A phenylalanine sits in a loop just ahead of a helix on this target, a GIY-YIG domain-containing protein from Spirosomataceae. That loop, the helix and the neighboring strands formed the site for a 66-residue minibinder.

Target sequence: MSMKHYVYILYSSSILKYYIGESAFPVERLIEHNEGRRQKAFTKQTSDWQTFLLIECDNRAKALKIEKKIKSMKSTKYIQNLKKYPEMVDKLQLL

Starting binder: QDVDFSSFTPEEERIYRLAAANGRQYLERRGIERPSRAEVRRMIELLARLLGLSPEEVERLLRKGQ

Every structure and effect described here was computed, not measured. Each candidate was made from the template, the best binder up to that point.

At the start, the binder's first helix ran past target Tyr6, Phe25 and Glu28. Its second helix laid Leu46 and Leu50 on a hydrophobic patch made of target Pro26, Val27, Ile31 and Leu54.

## Leu47 to Phe, Leu50 to Gln

Predicted binding fell sharply after these second-helix replacements. Binder Leu47 had only grazed target Val27, but Leu50 had rested against target Pro26, Val27 and Leu54, with a backbone hydrogen bond to Thr51. The candidate had no reliable placement. Polar glutamine may have suited that greasy patch poorly, though the added phenylalanine could share the blame.

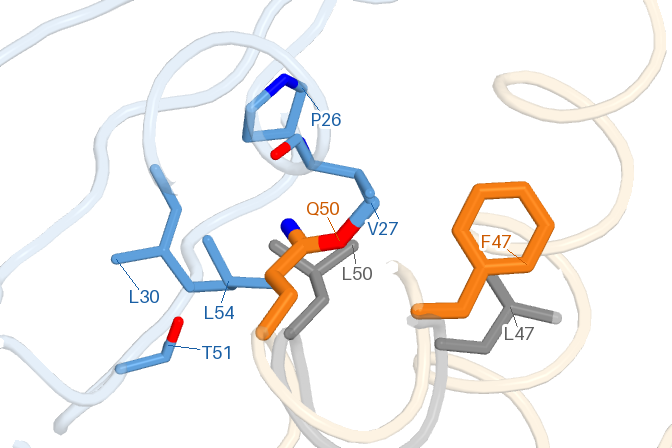
Leu50 to Gln and Leu47 to Phe, with old side chains gray, new ones orange, and target Pro26, Val27 and Leu54 blue. Here and below, any dashes link polar atoms that lie close in one sampled model; the text goes by what most predictions agree on, which may be fewer bonds.

## Arg30 to His, Leu50 to Trp

This candidate's modelled affinity sank below the template's, and its position was uncertain. Binder Arg30, on the first helix, had formed a salt bridge with target Glu28. Mostly neutral histidine would be a poor substitute, and tryptophan may have been too bulky for the leucine's place.

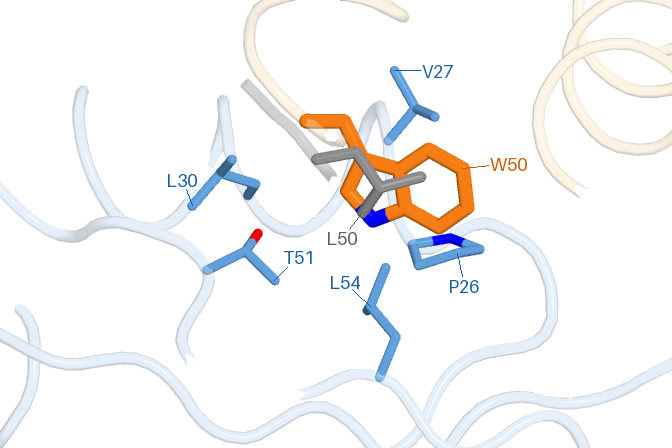
Leu50 to Trp beside target Pro26, Val27 and Leu54.

## Gln25 to Ser, Leu50 to Met

The prediction was a decrease in binding, with no clear docking arrangement. Binder Gln25, on the first helix, had touched target Phe25 and hydrogen-bonded to the Ala24 backbone. Serine might not reach that far, while methionine is hydrophobic but lacks leucine's branched shape.

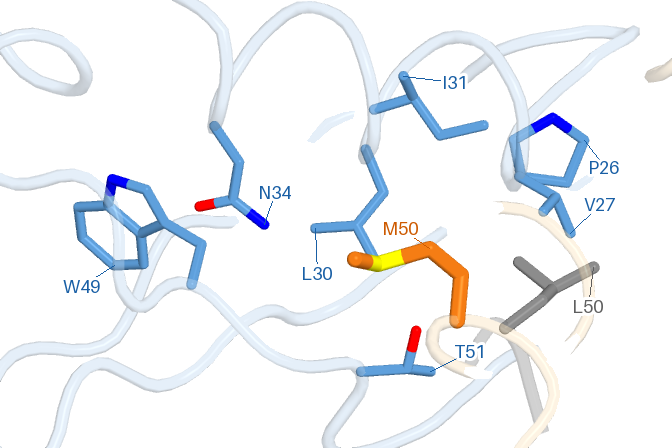
Leu50 to Met among target Pro26, Val27, Leu30 and Thr51.

## Leu18 to Asn, Arg49 to Ile

Computed binding was reduced, and the new contacts could not be trusted. On the first helix, binder Leu18 had leaned on target Leu54 and Glu56. On the second, Arg49 had met target Leu30 and made a backbone hydrogen bond to Thr51. Asparagine offers less hydrophobic surface, and isoleucine's branch near the backbone is less favorable in a helix.

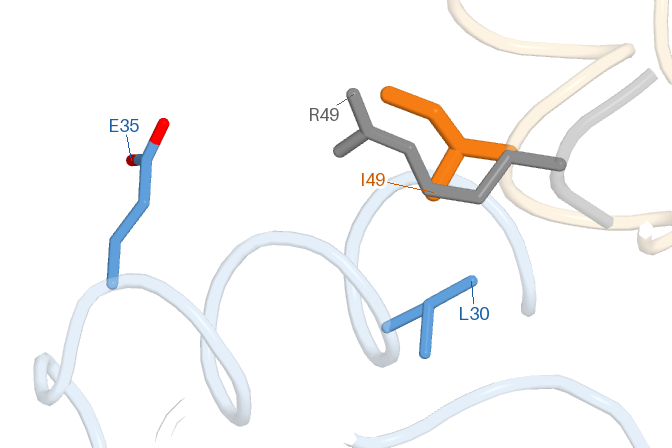
Arg49 to Ile near target Leu30 and Glu35.

## Leu18 to Lys, Arg49 to Thr

Expected affinity dropped far below the template's, and no convincing complex emerged. Lysine might have been drawn to target Glu56, but would also bring a charge beside Leu54. Threonine favors helices less than arginine does, so either replacement could have been responsible.

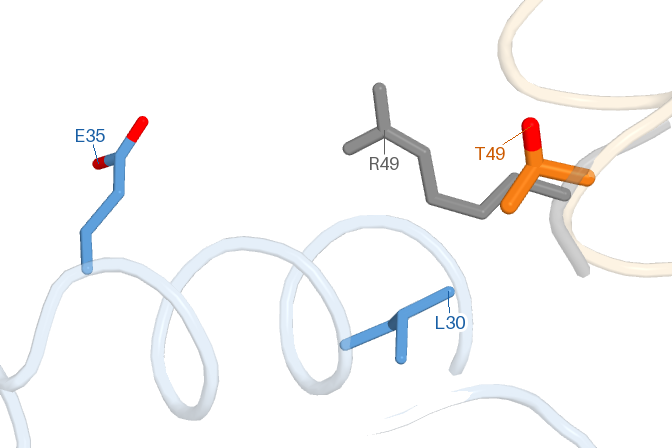
Arg49 to Thr near target Leu30 and Glu35.

## Asn22 to Tyr, Arg30 to Lys

This first-helix pair brought a large predicted decrease and left the binder's position unresolved. Binder Asn22 had hydrogen-bonded to target Tyr6, where another ring may not have fitted. Lysine retained the positive charge facing target Glu28, though with less reach than arginine.

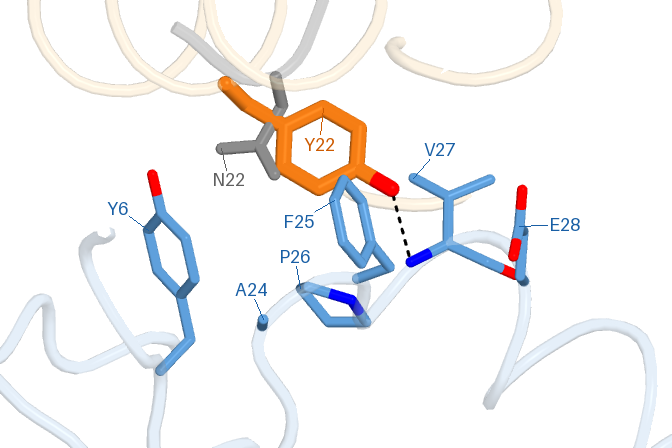
Asn22 to Tyr with target Tyr6, Phe25 and Pro26.

## Gln25 to Leu, Leu50 to Arg

Modelled binding weakened greatly, without a dependable structure of the complex. Leucine could not supply glutamine's side-chain hydrogen bond to target Ala24, and arginine on the hydrophobic patch would probably mean burying a charge.

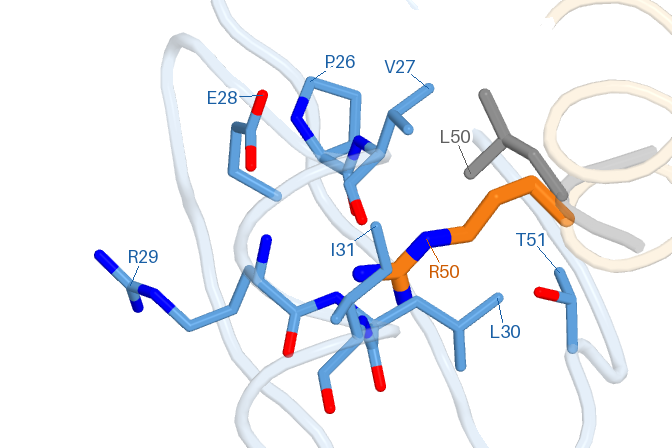
Leu50 to Arg, overlaid on the template's pose, with target Pro26, Val27 and Leu30.

## Asn22 to Leu, Gln25 to Arg

Predicted affinity stayed about level with the template's. Binder Leu22 traded the hydrogen bond to target Tyr6 for packing against Tyr6 and Pro26. Binder Arg25 kept the contacts with target Ala24 and Phe25 and reached Met3 and the Lys4 backbone, while binder Leu50 picked up target Leu30. The added contacts brought no clear advantage, and the starting binder remained the template.

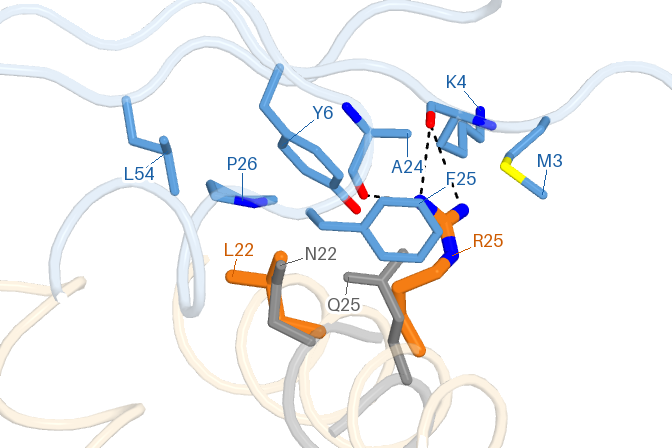
Asn22 to Leu and Gln25 to Arg with target Met3, Lys4, Tyr6 and Phe25.

## Ala21 to Lys, Leu50 to Met

The computed change was a decrease, with no settled binding position. Binder Ala21, on the first helix, had only brushed target Tyr6 and Glu56. Methionine had now fared worse alongside two different partners, which suggested that the hydrophobic patch preferred leucine's shape.

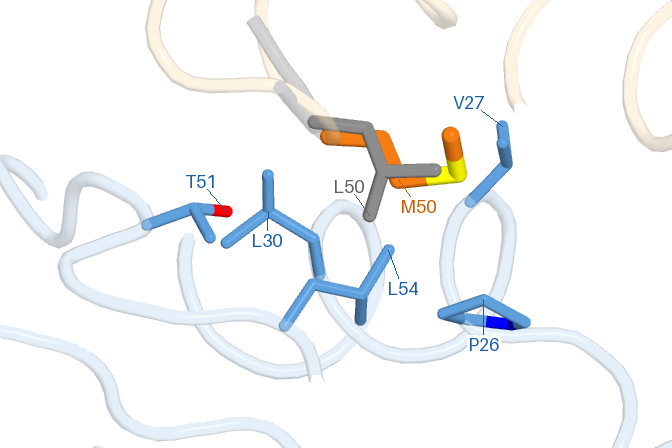
Leu50 to Met beside target Pro26, Val27 and Leu54.

## Ile15 to Leu, Arg49 to Gln

Predicted binding improved, and this candidate became the template. Binder position 15, on the first helix, had no consistent target contact before or after. Gln49 kept the backbone hydrogen bond to target Thr51 but gave up the packing on Leu30. These contacts did not explain the gain.

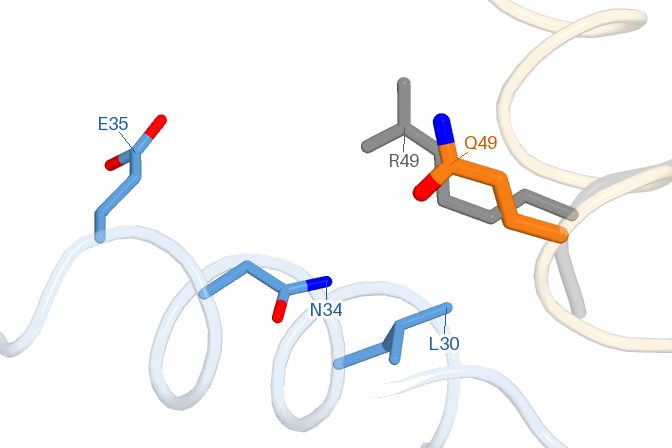
Arg49 to Gln with target Leu30, Asn34 and Glu35.

## Asp2 to Asn, Leu18 to Ile

Modelled affinity rose above the template's, so both replacements were kept. Binder position 2, in a loop, stayed out of the interface, and Ile18 covered target Tyr6, Leu54 and Glu56 as leucine had in the template. Elsewhere, binder Asn22 regained its hydrogen bond to target Tyr6, and binder Arg42 formed a salt bridge with target Glu35. A subtle change in seating may have helped.

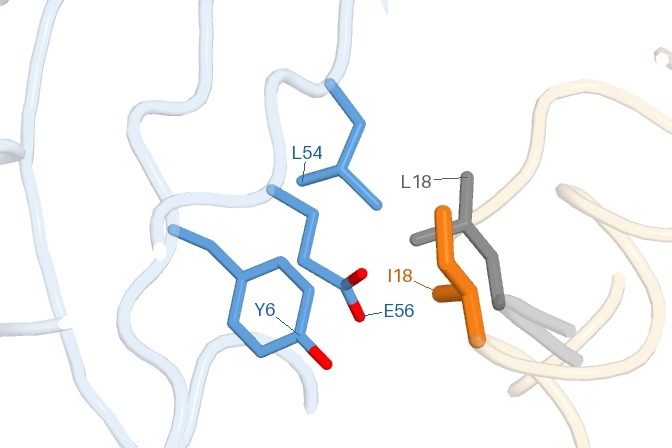
Leu18 to Ile against target Tyr6, Leu54 and Glu56.

## Gln25 to His, Tyr26 to Arg

The prediction was a steep decrease, and the binder could not be placed reliably. Binder Gln25 had lain against target Phe25, while its neighbor Tyr26 had skimmed target Val27 and Glu28. Any attraction between arginine and that glutamate was apparently insufficient, but the old contacts did not reveal which replacement hurt.

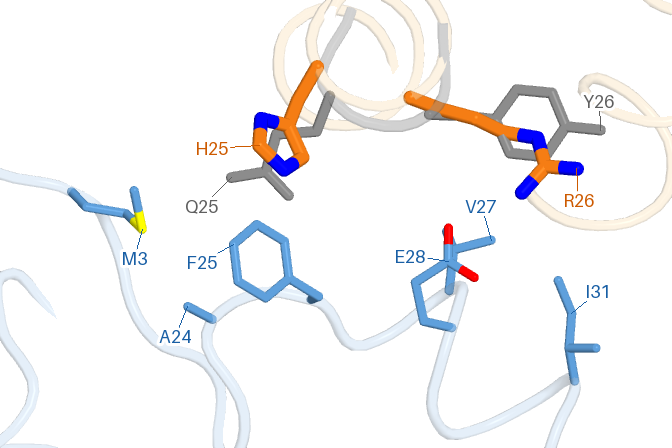
Gln25 to His and Tyr26 to Arg, overlaid on the template's pose, with target Phe25, Val27 and Glu28.

## Ala21 to Arg, Gly52 to Ile

Computed binding strengthened, and both replacements entered the template. The old, small residues had hardly reached the target. Now binder Arg21 lay along target Lys4 and formed a salt bridge with Glu56, while Ile52, in a binder loop, covered target Thr51 and Phe52. Binder Asn22 also gained contact with target Pro26. Both charge pairing and added hydrophobic packing plausibly contributed.

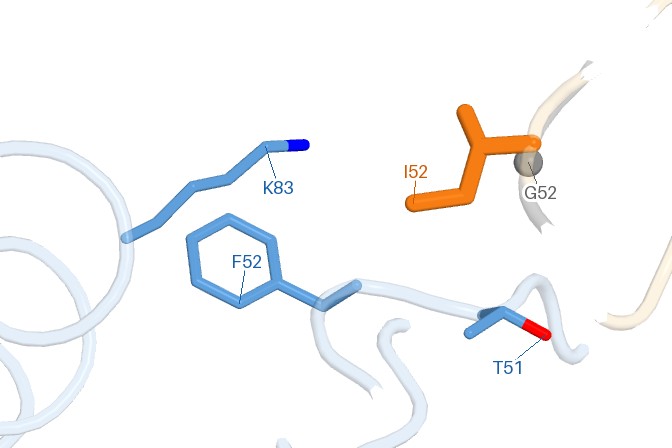
Gly52 to Ile with target Thr51, Phe52 and Lys83.

## Arg14 to Tyr, Arg30 to Gln

Expected affinity fell below the template's. On the first helix, binder Arg14 had scarcely met target Leu54, whereas Tyr14 pressed against target Glu56 and hydrogen-bonded to its backbone. However, neutral Gln30 lost the binder's salt bridge from that position to target Glu28, which may have outweighed the new contacts.

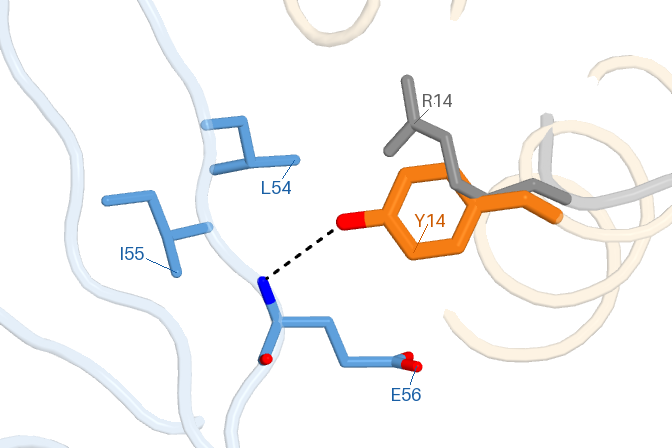
Arg14 to Tyr beside target Leu54, Ile55 and Glu56.

## Arg14 to Leu, Arg42 to His

A large decrease in binding was predicted. Binder Leu14 made only glancing contact with target Glu56, and His42, on the second helix, lost the salt bridge to target Glu35. The bridge from binder Arg21 to target Glu56 disappeared too, pointing to weaker charge pairing as a likely cause.

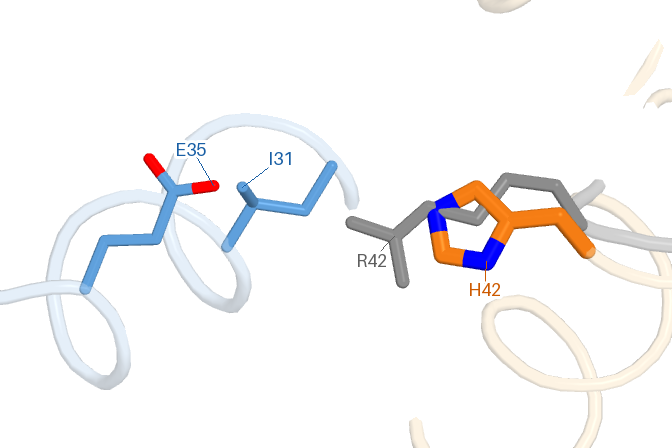
Arg42 to His with target Ile31 and Glu35.

## Gln25 to Asn, Met43 to Leu

Modelled binding improved, and the pair was carried forward. The binder's shorter Asn25 still rested on target Phe25, and position 43, on the second helix, had no lasting target contact in either form. The contacts left this improvement unexplained.

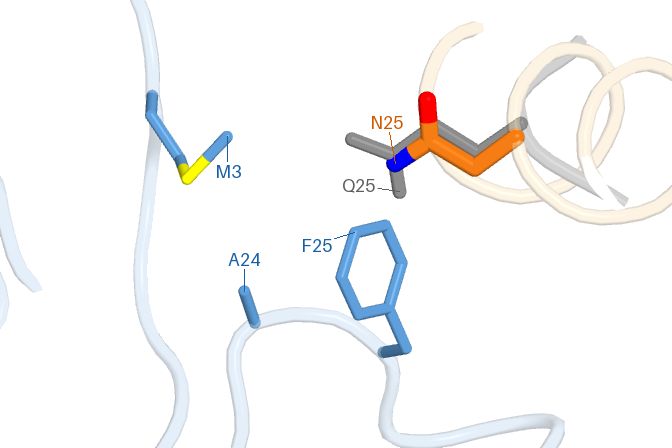
Gln25 to Asn near target Met3, Ala24 and Phe25.

## Asn22 to Ala, Ile52 to Gly

Predicted affinity sank far below the template's. Binder Ala22 lost hold of target Tyr6 and Pro26 and only grazed Val27, while binder Gly52 gave up the packing on target Thr51 and Phe52. Elsewhere, the salt bridge to target Glu35 vanished, and binder Arg21 sat close to the like charge of target Lys4. New backbone hydrogen bonds to target Leu54 and Thr51 apparently could not make up for the trimmed side chains.

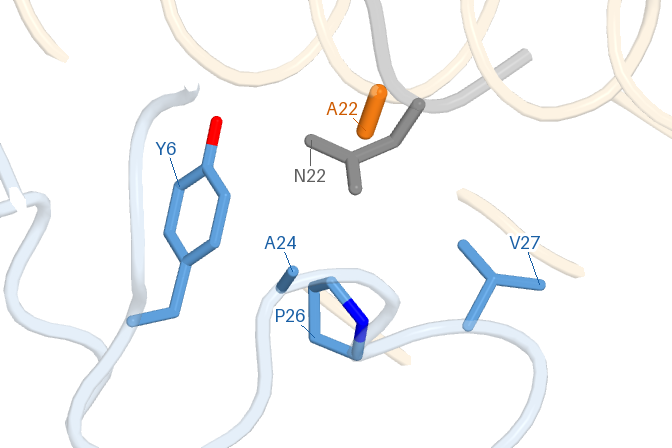
Asn22 to Ala with target Tyr6, Pro26 and Val27.

## What the predictions favored

The best design came from Gln25 to Asn with Met43 to Leu, and also carried Asn2, Leu15, Ile18, Arg21, Gln49 and Ile52. Its predicted binding was far better than the starting binder's, and its interface was modelled with confidence.

Final binder: QNVDFSSFTPEEERLYRIAARNGRNYLERRGIERPSRAEVRRLIELLAQLLILSPEEVERLLRKGQ

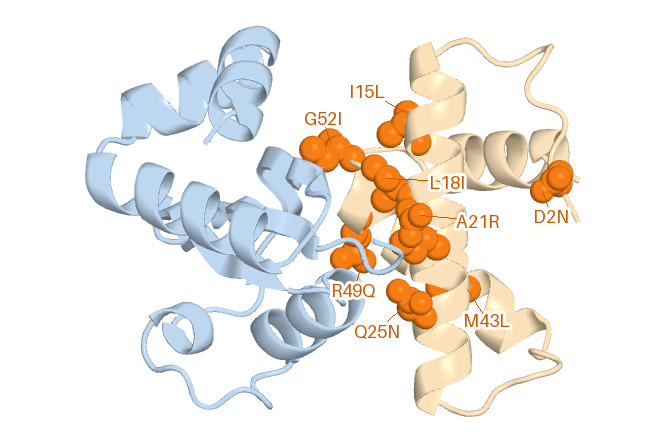
The final complex, with the target pale blue, the binder pale orange, and side chains that differ from the start as orange spheres.

The predictions favored branched hydrophobic side chains on the binder: Leu46 on target Val27 and Ile31, Leu50 on target Pro26 and Leu54, Ile18 on target Tyr6, and Ile52 on target Thr51 and Phe52. Binder amides suited the spots nearby, with Asn22 hydrogen-bonding to target Tyr6, Asn25 against target Phe25, and Gln49 beside target Leu30. Arginines matched the acidic residues, pairing binder Arg21 with target Glu56, binder Arg29 and Arg30 with target Glu28, and binder Arg42 with target Glu35.

Because replacements came in pairs, each single-position preference remained an inference. Within that limit, the predictions argued against replacing binder Leu50, making position 18 polar, removing the arginines at 30 or 42, or trimming positions 22 and 52 until they no longer packed against the target.